Interviewer: The target is the sulfur reduction protein DsrE from Halobacteria, with this sequence: MKTVFHVSTPEAAAIAVAKVRNLLADETLDVDTVAVLFDAGVAIATLERGSDVADDVRGLLDRDVEYKVCSNAVRNPAVDESKLVAGVETVSSGVGELTRLQTRGYAYIRL

The starting minibinder is: SIKELFKNRNAMSAYFYKIIRELSERANKDGDTETLERLKALRELVTFYYDEVDDLSEETKEEIQDIFAESAEELAAA

Here is the predicted structure of the unmutated complex.
Amino acid sequence: MKTVFHVSTPEAAAIAVAKVRNLLADETLDVDTVAVLFDAGVAIATLERGSDVADDVRGLLDRDVEYKVCSNAVRNPAVDESKLVAGVETVSSGVGELTRLQTRGYAYIRL
Amino acid sequence: SIKELFKNRNAMSAYFYKIIRELSERANKDGDTETLERLKALRELVTFYYDEVDDLSEETKEEIQDIFAESAEELAAA
Repeated sequence: MKTVFHVSTPEAAAIAVAKVRNLLADETLDVDTVAVLFDAGVAIATLERGSDVADDVRGLLDRDVEYKVCSNAVRNPAVDESKLVAGVETVSSGVGELTRLQTRGYAYIRL
Repeated sequence: SIKELFKNRNAMSAYFYKIIRELSERANKDGDTETLERLKALRELVTFYYDEVDDLSEETKEEIQDIFAESAEELAAA
């Protein structure tokens, strides 16, 4: 089972942490891969070091959860790419990555 | 090249996290706890470098970059 969460708001970033934790904790599932994709700069800013969301995300990255951000959205002035937590991947486009993952059989969940 | 990777610390960290994830999956399936511990230590070093690179001396940066380059060569050979 492979799942991608689509996050476009700061509120959804925090919700994604909770949902990923619940997904990984569900013993009725055979979870293989979890990805979280950010396509908006205001949401990406929550991944900067020092925020409560970013600390939780670091823990999920250490559990092999994938965090991906759209390169176009990273150009938002609210985002300092150098401050993003380690392991966050910048992808060429958010919509392109979401399409690629769904073609590979990822379940898609919009938050 | 690996040297291009170190020019962008975000790309560097994403690359090594991906490789560590893939190798951890294999090591876990094989029950290879020694390799899992080495991969955890490598992830900690990657995170340390990523978080601290602005404050590291050039000598220390080069030493850590050499460790990463050697690890990448071993991983590429596998």

All structures and binding effects here are computed rather than measured.

What happens on mutating Ser13 to His, in the binder's second helix?

Designer: That is expected to hurt. Ser13 rests against the target's Ala86 and hydrogen bonds to the backbone of Gly87. With histidine, the binder cannot be placed reliably on the target, perhaps because the ring is too large for so close an approach. The starting design remains the parent.

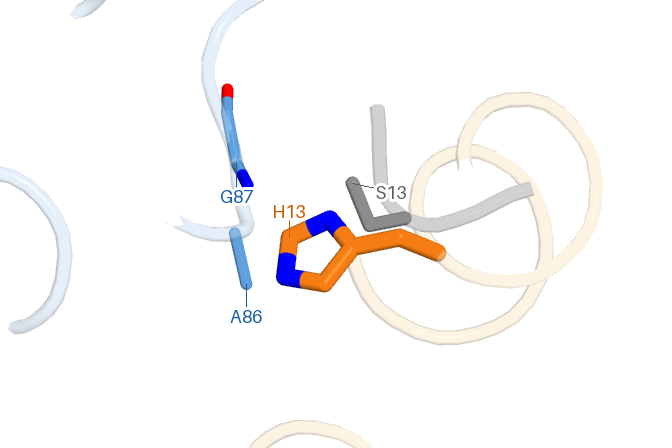
Ser13 to His beside target Ala86 and Gly87, with the old side chain gray, the new one orange and target residues blue. Only one of the repeated predictions is pictured each time, with dashes for its possible hydrogen bonds; some don't hold up in repeat predictions, and the text doesn't count them.

Interviewer: What about Tyr50 to His, in the third helix?

Designer: It is predicted to be strongly advantageous, and this variant becomes the parent. Histidine keeps tyrosine's hydrogen bond to the target's Leu84 backbone and still lies against Val85 and Ala86. Packing against Leu84 goes, as does that of binder Asn10 against target Glu81. The smaller ring may suit this loop better, though the contacts alone don't explain the gain.

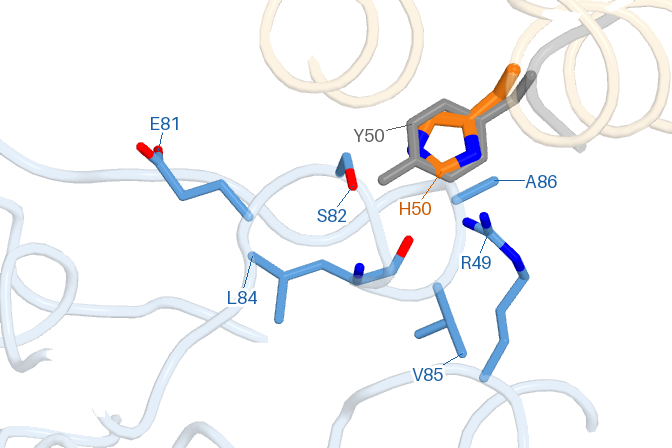
Tyr50 to His, with target Arg49, Glu81, Ser82, Leu84, Val85 and Ala86.

Interviewer: And Glu25 to Lys with Asn28 to Arg, both in the second helix?

Designer: Together they are expected to help, and both carry forward. Glu25 sits near the target's Asp32, negative beside negative, whereas lysine forms a salt bridge with it and a hydrogen bond to Thr33. Asn28 has no lasting partner, but arginine pairs with target Asp64. Better charge matching is the likely reason, though neither mutation can be credited alone.

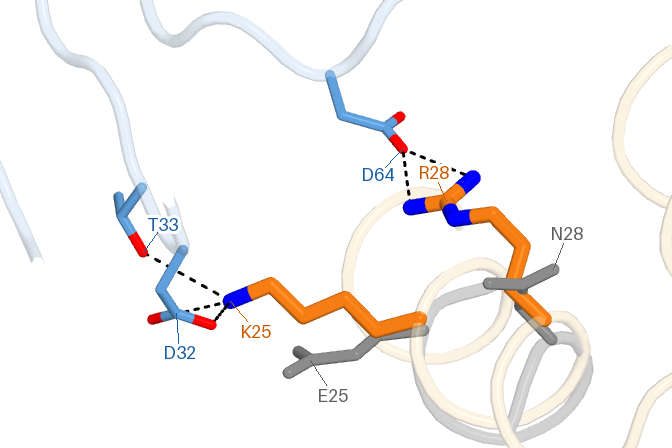
Glu25 to Lys and Asn28 to Arg, with target Asp32, Thr33 and Asp64.

Interviewer: How does Arg21 to His fare, on the same helix?

Designer: The prediction is that it is damaging, so arginine stays. Arg21 lies along the target's Asp64 and Glu66, forming a salt bridge with Glu66. Histidine, shorter and mostly neutral, touches Asp64 and bonds to its backbone but loses Glu66. A new bridge from binder Lys18 to target Glu89 apparently doesn't compensate.

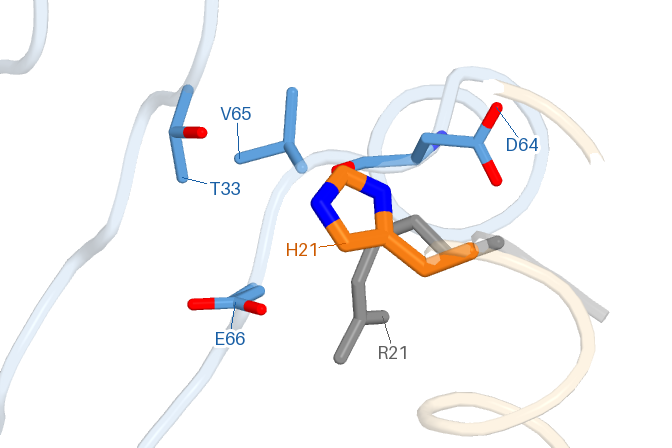
Arg21 to His, with target Thr33, Asp64, Val65 and Glu66.

Interviewer: What does Phe68 to Ile do, in the fourth helix?

Designer: It is expected to help, and joins the parent. Neither side chain makes sustained contact with the target, so the interface offers no explanation. An effect on the binder's own packing is possible.

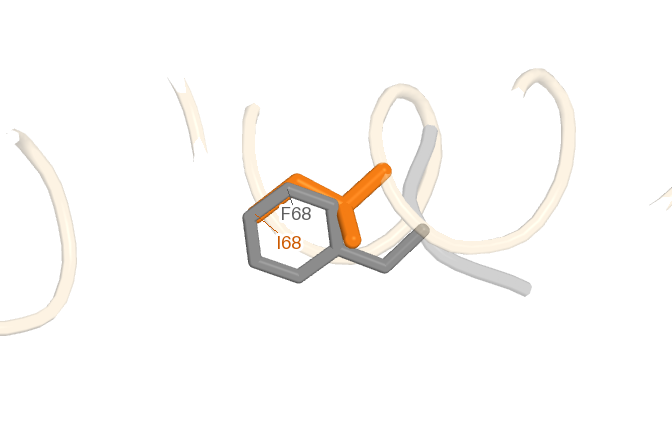
Phe68 to Ile, with no target residue near enough to draw.

Interviewer: Suppose Lys25 to Arg comes with Thr47 to Trp, in the third helix?

Designer: That pair is predicted to be damaging and is dropped. Arginine only grazes the target's Asp32, losing lysine's salt bridge. Tryptophan keeps threonine's contact with target Ala86 and also reaches Arg58. The cost could come from the added bulk, the lost bridge or both.

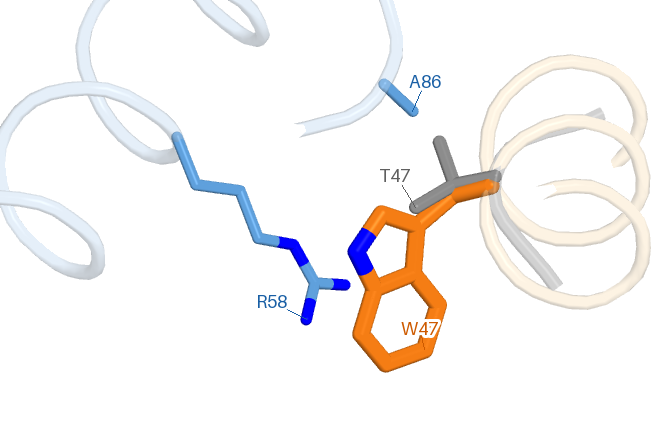
Thr47 to Trp, with target Arg58 and Ala86.

Interviewer: And Thr35 to Ala, earlier in the third helix?

Designer: No real change is expected. Neither residue engages the target consistently, and the parent keeps threonine.

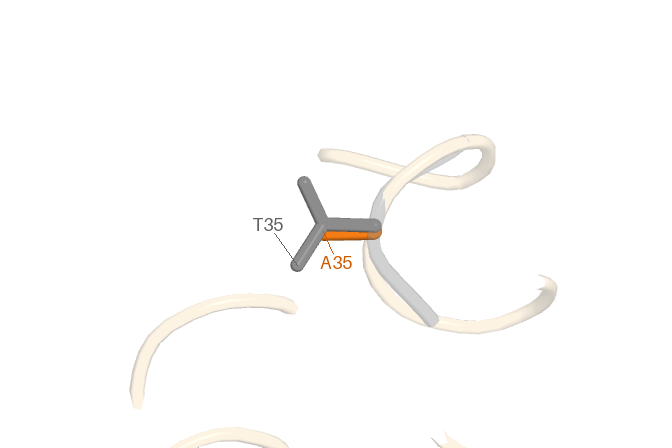
Thr35 to Ala, with no target residue close enough to show.

Interviewer: What about Lys18 to Thr, in the second helix, with Thr47 to Gln?

Designer: They are predicted to be tolerated, without gain, so the parent stands. Position 18 has no stable target contact either way, and glutamine leans on target Ala86 as threonine does. Meanwhile, binder Arg21 trades its salt bridge with target Glu66 for a hydrogen bond to the Asp64 backbone.

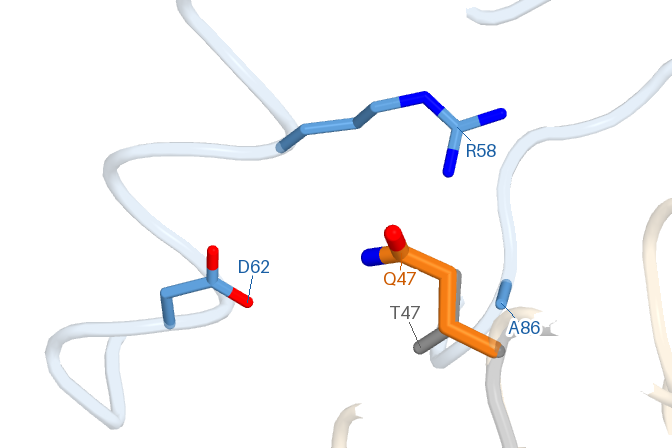
Thr47 to Gln, with target Arg58, Asp62 and Ala86.

Interviewer: How about Arg21 to Asn with Ser24 to Tyr, a helical turn apart?

Designer: This variant is expected to hurt. Asparagine touches and hydrogen bonds to the target's Asp64 but gives up Glu66. Ser24 brushes Asp64, while tyrosine finds no regular partner, and binder Arg28 also loses its bridge to Asp64. Poorer charge pairing across this acidic patch may be responsible.

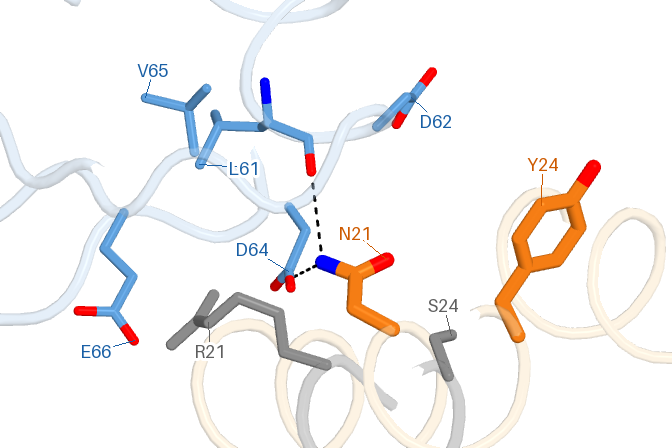
Arg21 to Asn and Ser24 to Tyr, with target Leu61, Asp62, Asp64, Val65 and Glu66.

Interviewer: And Arg21 to Tyr with Lys25 to Asn?

Designer: The combination is predicted to be severely damaging. Tyrosine retains only the packing against target Asp64, and asparagine disengages, so the salt bridges to target Glu66 and Asp32 both disappear. Removing two positive charges opposite acidic residues plausibly explains it.

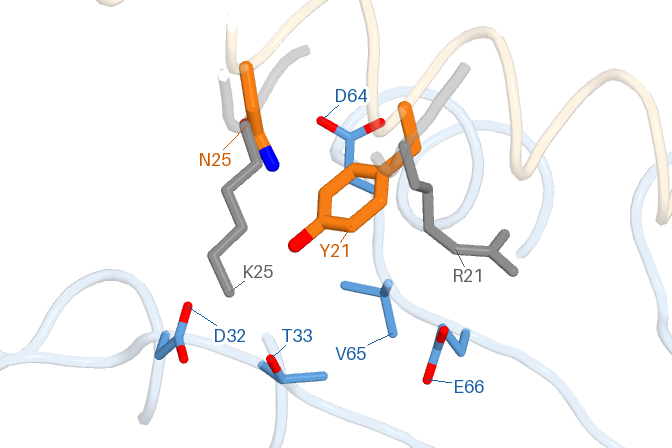
Arg21 to Tyr and Lys25 to Asn, with target Asp32, Thr33, Asp64, Val65 and Glu66.

Interviewer: What happens with Arg43 to Lys, in the third helix?

Designer: It is expected to be neutral, and arginine stays. Lysine preserves the salt bridge to target Asp64 and the hydrogen bond to the Asp62 backbone, exchanging packing on Asp62 for a bond to the Leu61 backbone. Binder Asp51 stops resting against target Arg49. Either long, positive side chain seems to serve.

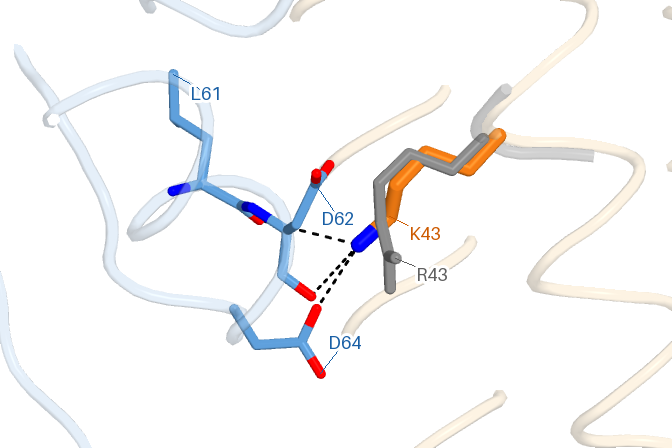
Arg43 to Lys, with target Leu61, Asp62 and Asp64.

Interviewer: And Lys25 to Leu with Thr47 to Ser?

Designer: The pair is predicted to be tolerated, but doesn't displace the parent. Leucine only skims target Asp32, serine swaps packing against Ala86 for glancing contact with it and Arg58, and binder Asp51 again loses its packing against target Arg49. This suggests the Lys25 salt bridge is dispensable; avoiding a negative charge there may matter more.

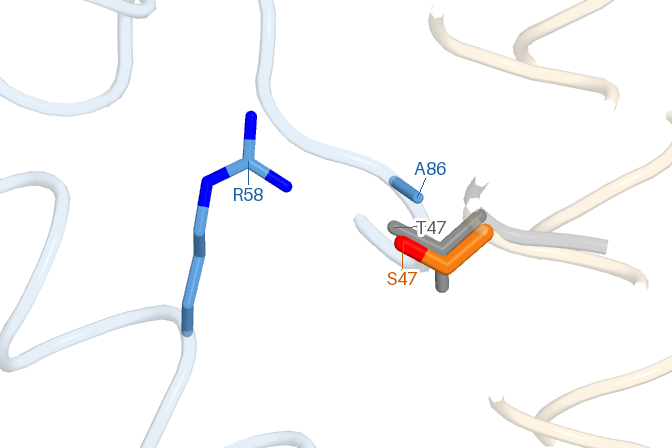
Thr47 to Ser, with target Arg58 and Ala86.

Interviewer: What about Tyr17 to Gly, in the second helix?

Designer: That is expected to hurt badly. The tyrosine ring covers the target's Leu61, Ala86 and Gly87, and glycine holds none of them. Losing that buried surface is the probable cause, and glycine may also loosen the helix.

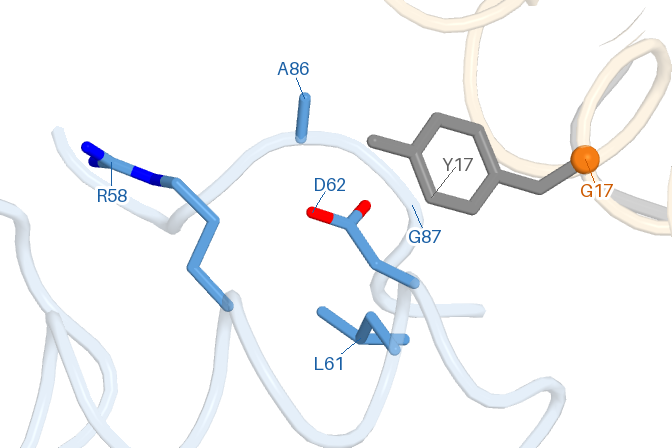
Tyr17 to Gly, with target Arg58, Leu61, Asp62, Ala86 and Gly87.

Interviewer: How does Ser13 to His behave in the current parent?

Designer: Here it is predicted to be highly damaging. Serine still nestles against target Ala86 and bonds to the Gly87 backbone, while histidine again leaves the binder's placement uncertain. Crowding remains a reasonable guess.

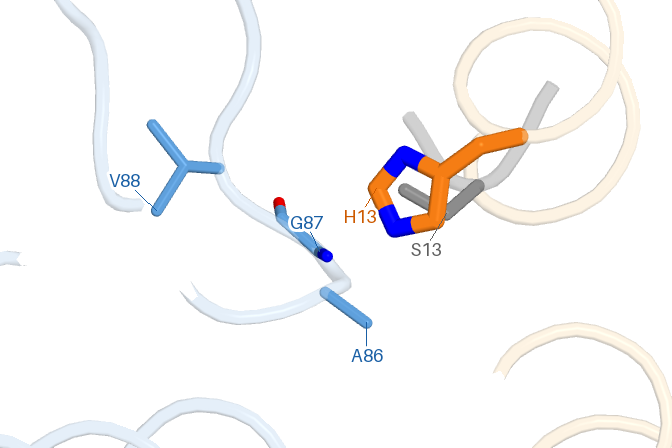
Ser13 to His, with target Ala86, Gly87 and Val88.

Interviewer: And Ser13 to Asp with Arg28 to Met?

Designer: Those are expected to hurt greatly. No trustworthy arrangement of the complex emerges, so the new contacts are unknown. Aspartate puts a charge where serine meets the target's backbone, and methionine cannot replace arginine's salt bridge with target Asp64. Either could contribute.

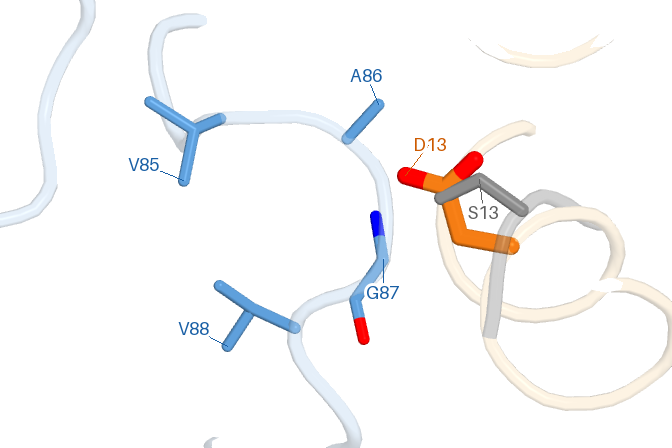
Ser13 to Asp laid onto the parent's pose, with target Val85, Ala86, Gly87 and Val88.

Interviewer: What does Asp51 to Glu do, in the third helix?

Designer: Little difference is predicted, so aspartate remains. Both acids lie against the target's Arg49, but the longer glutamate moves the salt bridge from Arg49 to Arg58, apparently an even trade.

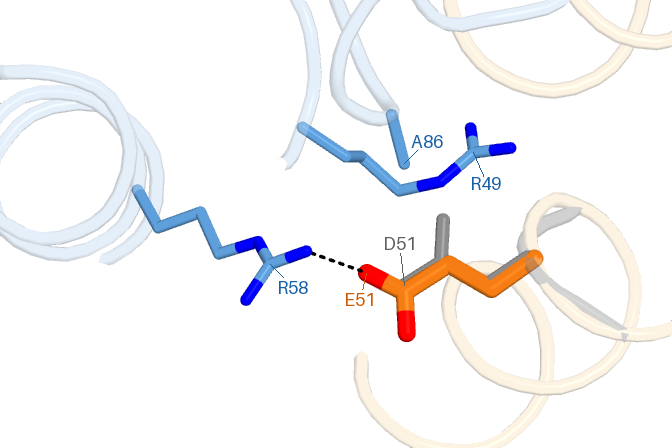
Asp51 to Glu, with target Arg49, Arg58 and Ala86.

Interviewer: How about Asn10 to Lys with Arg21 to Lys, both in the second helix?

Designer: The variant is predicted to be very damaging. Lys10 replaces a hydrogen bond to the target's Glu81 backbone with packing and a salt bridge to that residue, plus a bond to Thr90. Lys21 keeps arginine's contacts and adds a bond to the target's Asp64 backbone, while binder Arg43 gains one to the Leu61 backbone. However, binder His50 loses its hydrogen bond to target Leu84 and its contact with Val85. That loss may outweigh the additions, though neither mutation can be singled out.

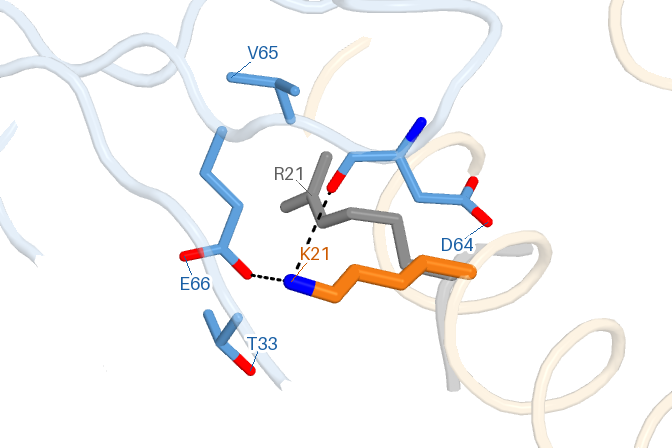
Arg21 to Lys, with target Thr33, Asp64, Val65 and Glu66.

Interviewer: And Arg43 to Ile?

Designer: Isoleucine is expected to hurt. It scarcely reaches the target's Asp62, losing both the backbone hydrogen bond there and the salt bridge to Asp64, although binder Lys25 picks up a bond to target Thr33. Since lysine is tolerated at position 43, reach and positive charge appear to matter.

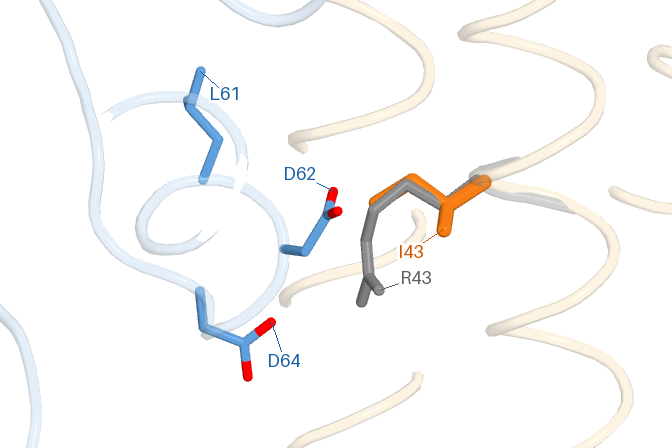
Arg43 to Ile, with target Leu61, Asp62 and Asp64.

Interviewer: Which design comes out best overall?

Designer: The one carrying Tyr50 to His, Glu25 to Lys, Asn28 to Arg and Phe68 to Ile. Together these are predicted to be strongly advantageous over the start, and the interface is modelled with confidence.

Its sequence is: SIKELFKNRNAMSAYFYKIIRELSKRARKDGDTETLERLKALRELVTFYHDEVDDLSEETKEEIQDIIAESAEELAAA

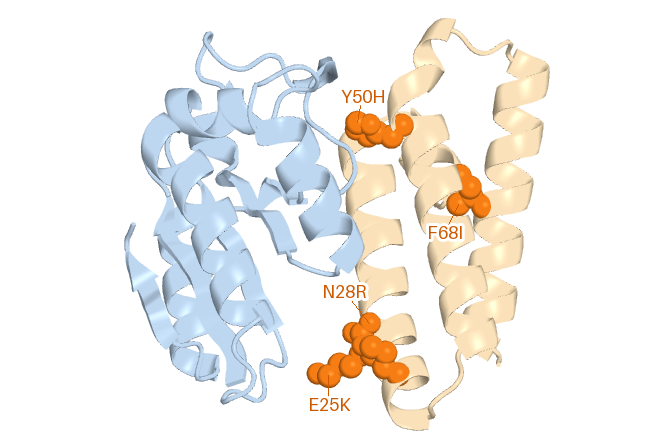
The whole final complex, with the target pale blue, the binder pale orange and side chains that differ from the start as orange spheres.

Interviewer: What does this target want from a binder?

Designer: The predictions favor a close fit to the target's loop from Leu84 to Gly87. On the binder, that means a small serine at 13, a broad ring like tyrosine at 17, and histidine rather than tyrosine at 50, with its hydrogen bond to the target backbone intact.

They also favor long, positive side chains facing the target's acidic residues: arginine at 21, arginine or lysine at 43, and lysine at 25 together with arginine at 28, though 25 appears more forgiving. Either acid at 51 suits the nearby target arginines, and away from the interface, isoleucine is preferred to phenylalanine at 68.

They argue against bulk and possibly charge at 13, stripping the side chain from 17, shorter uncharged residues at 21 or 43, and probably an acid facing target Asp32. Extra contacts elsewhere seem unlikely to make up for disturbing the fit against the target's loop.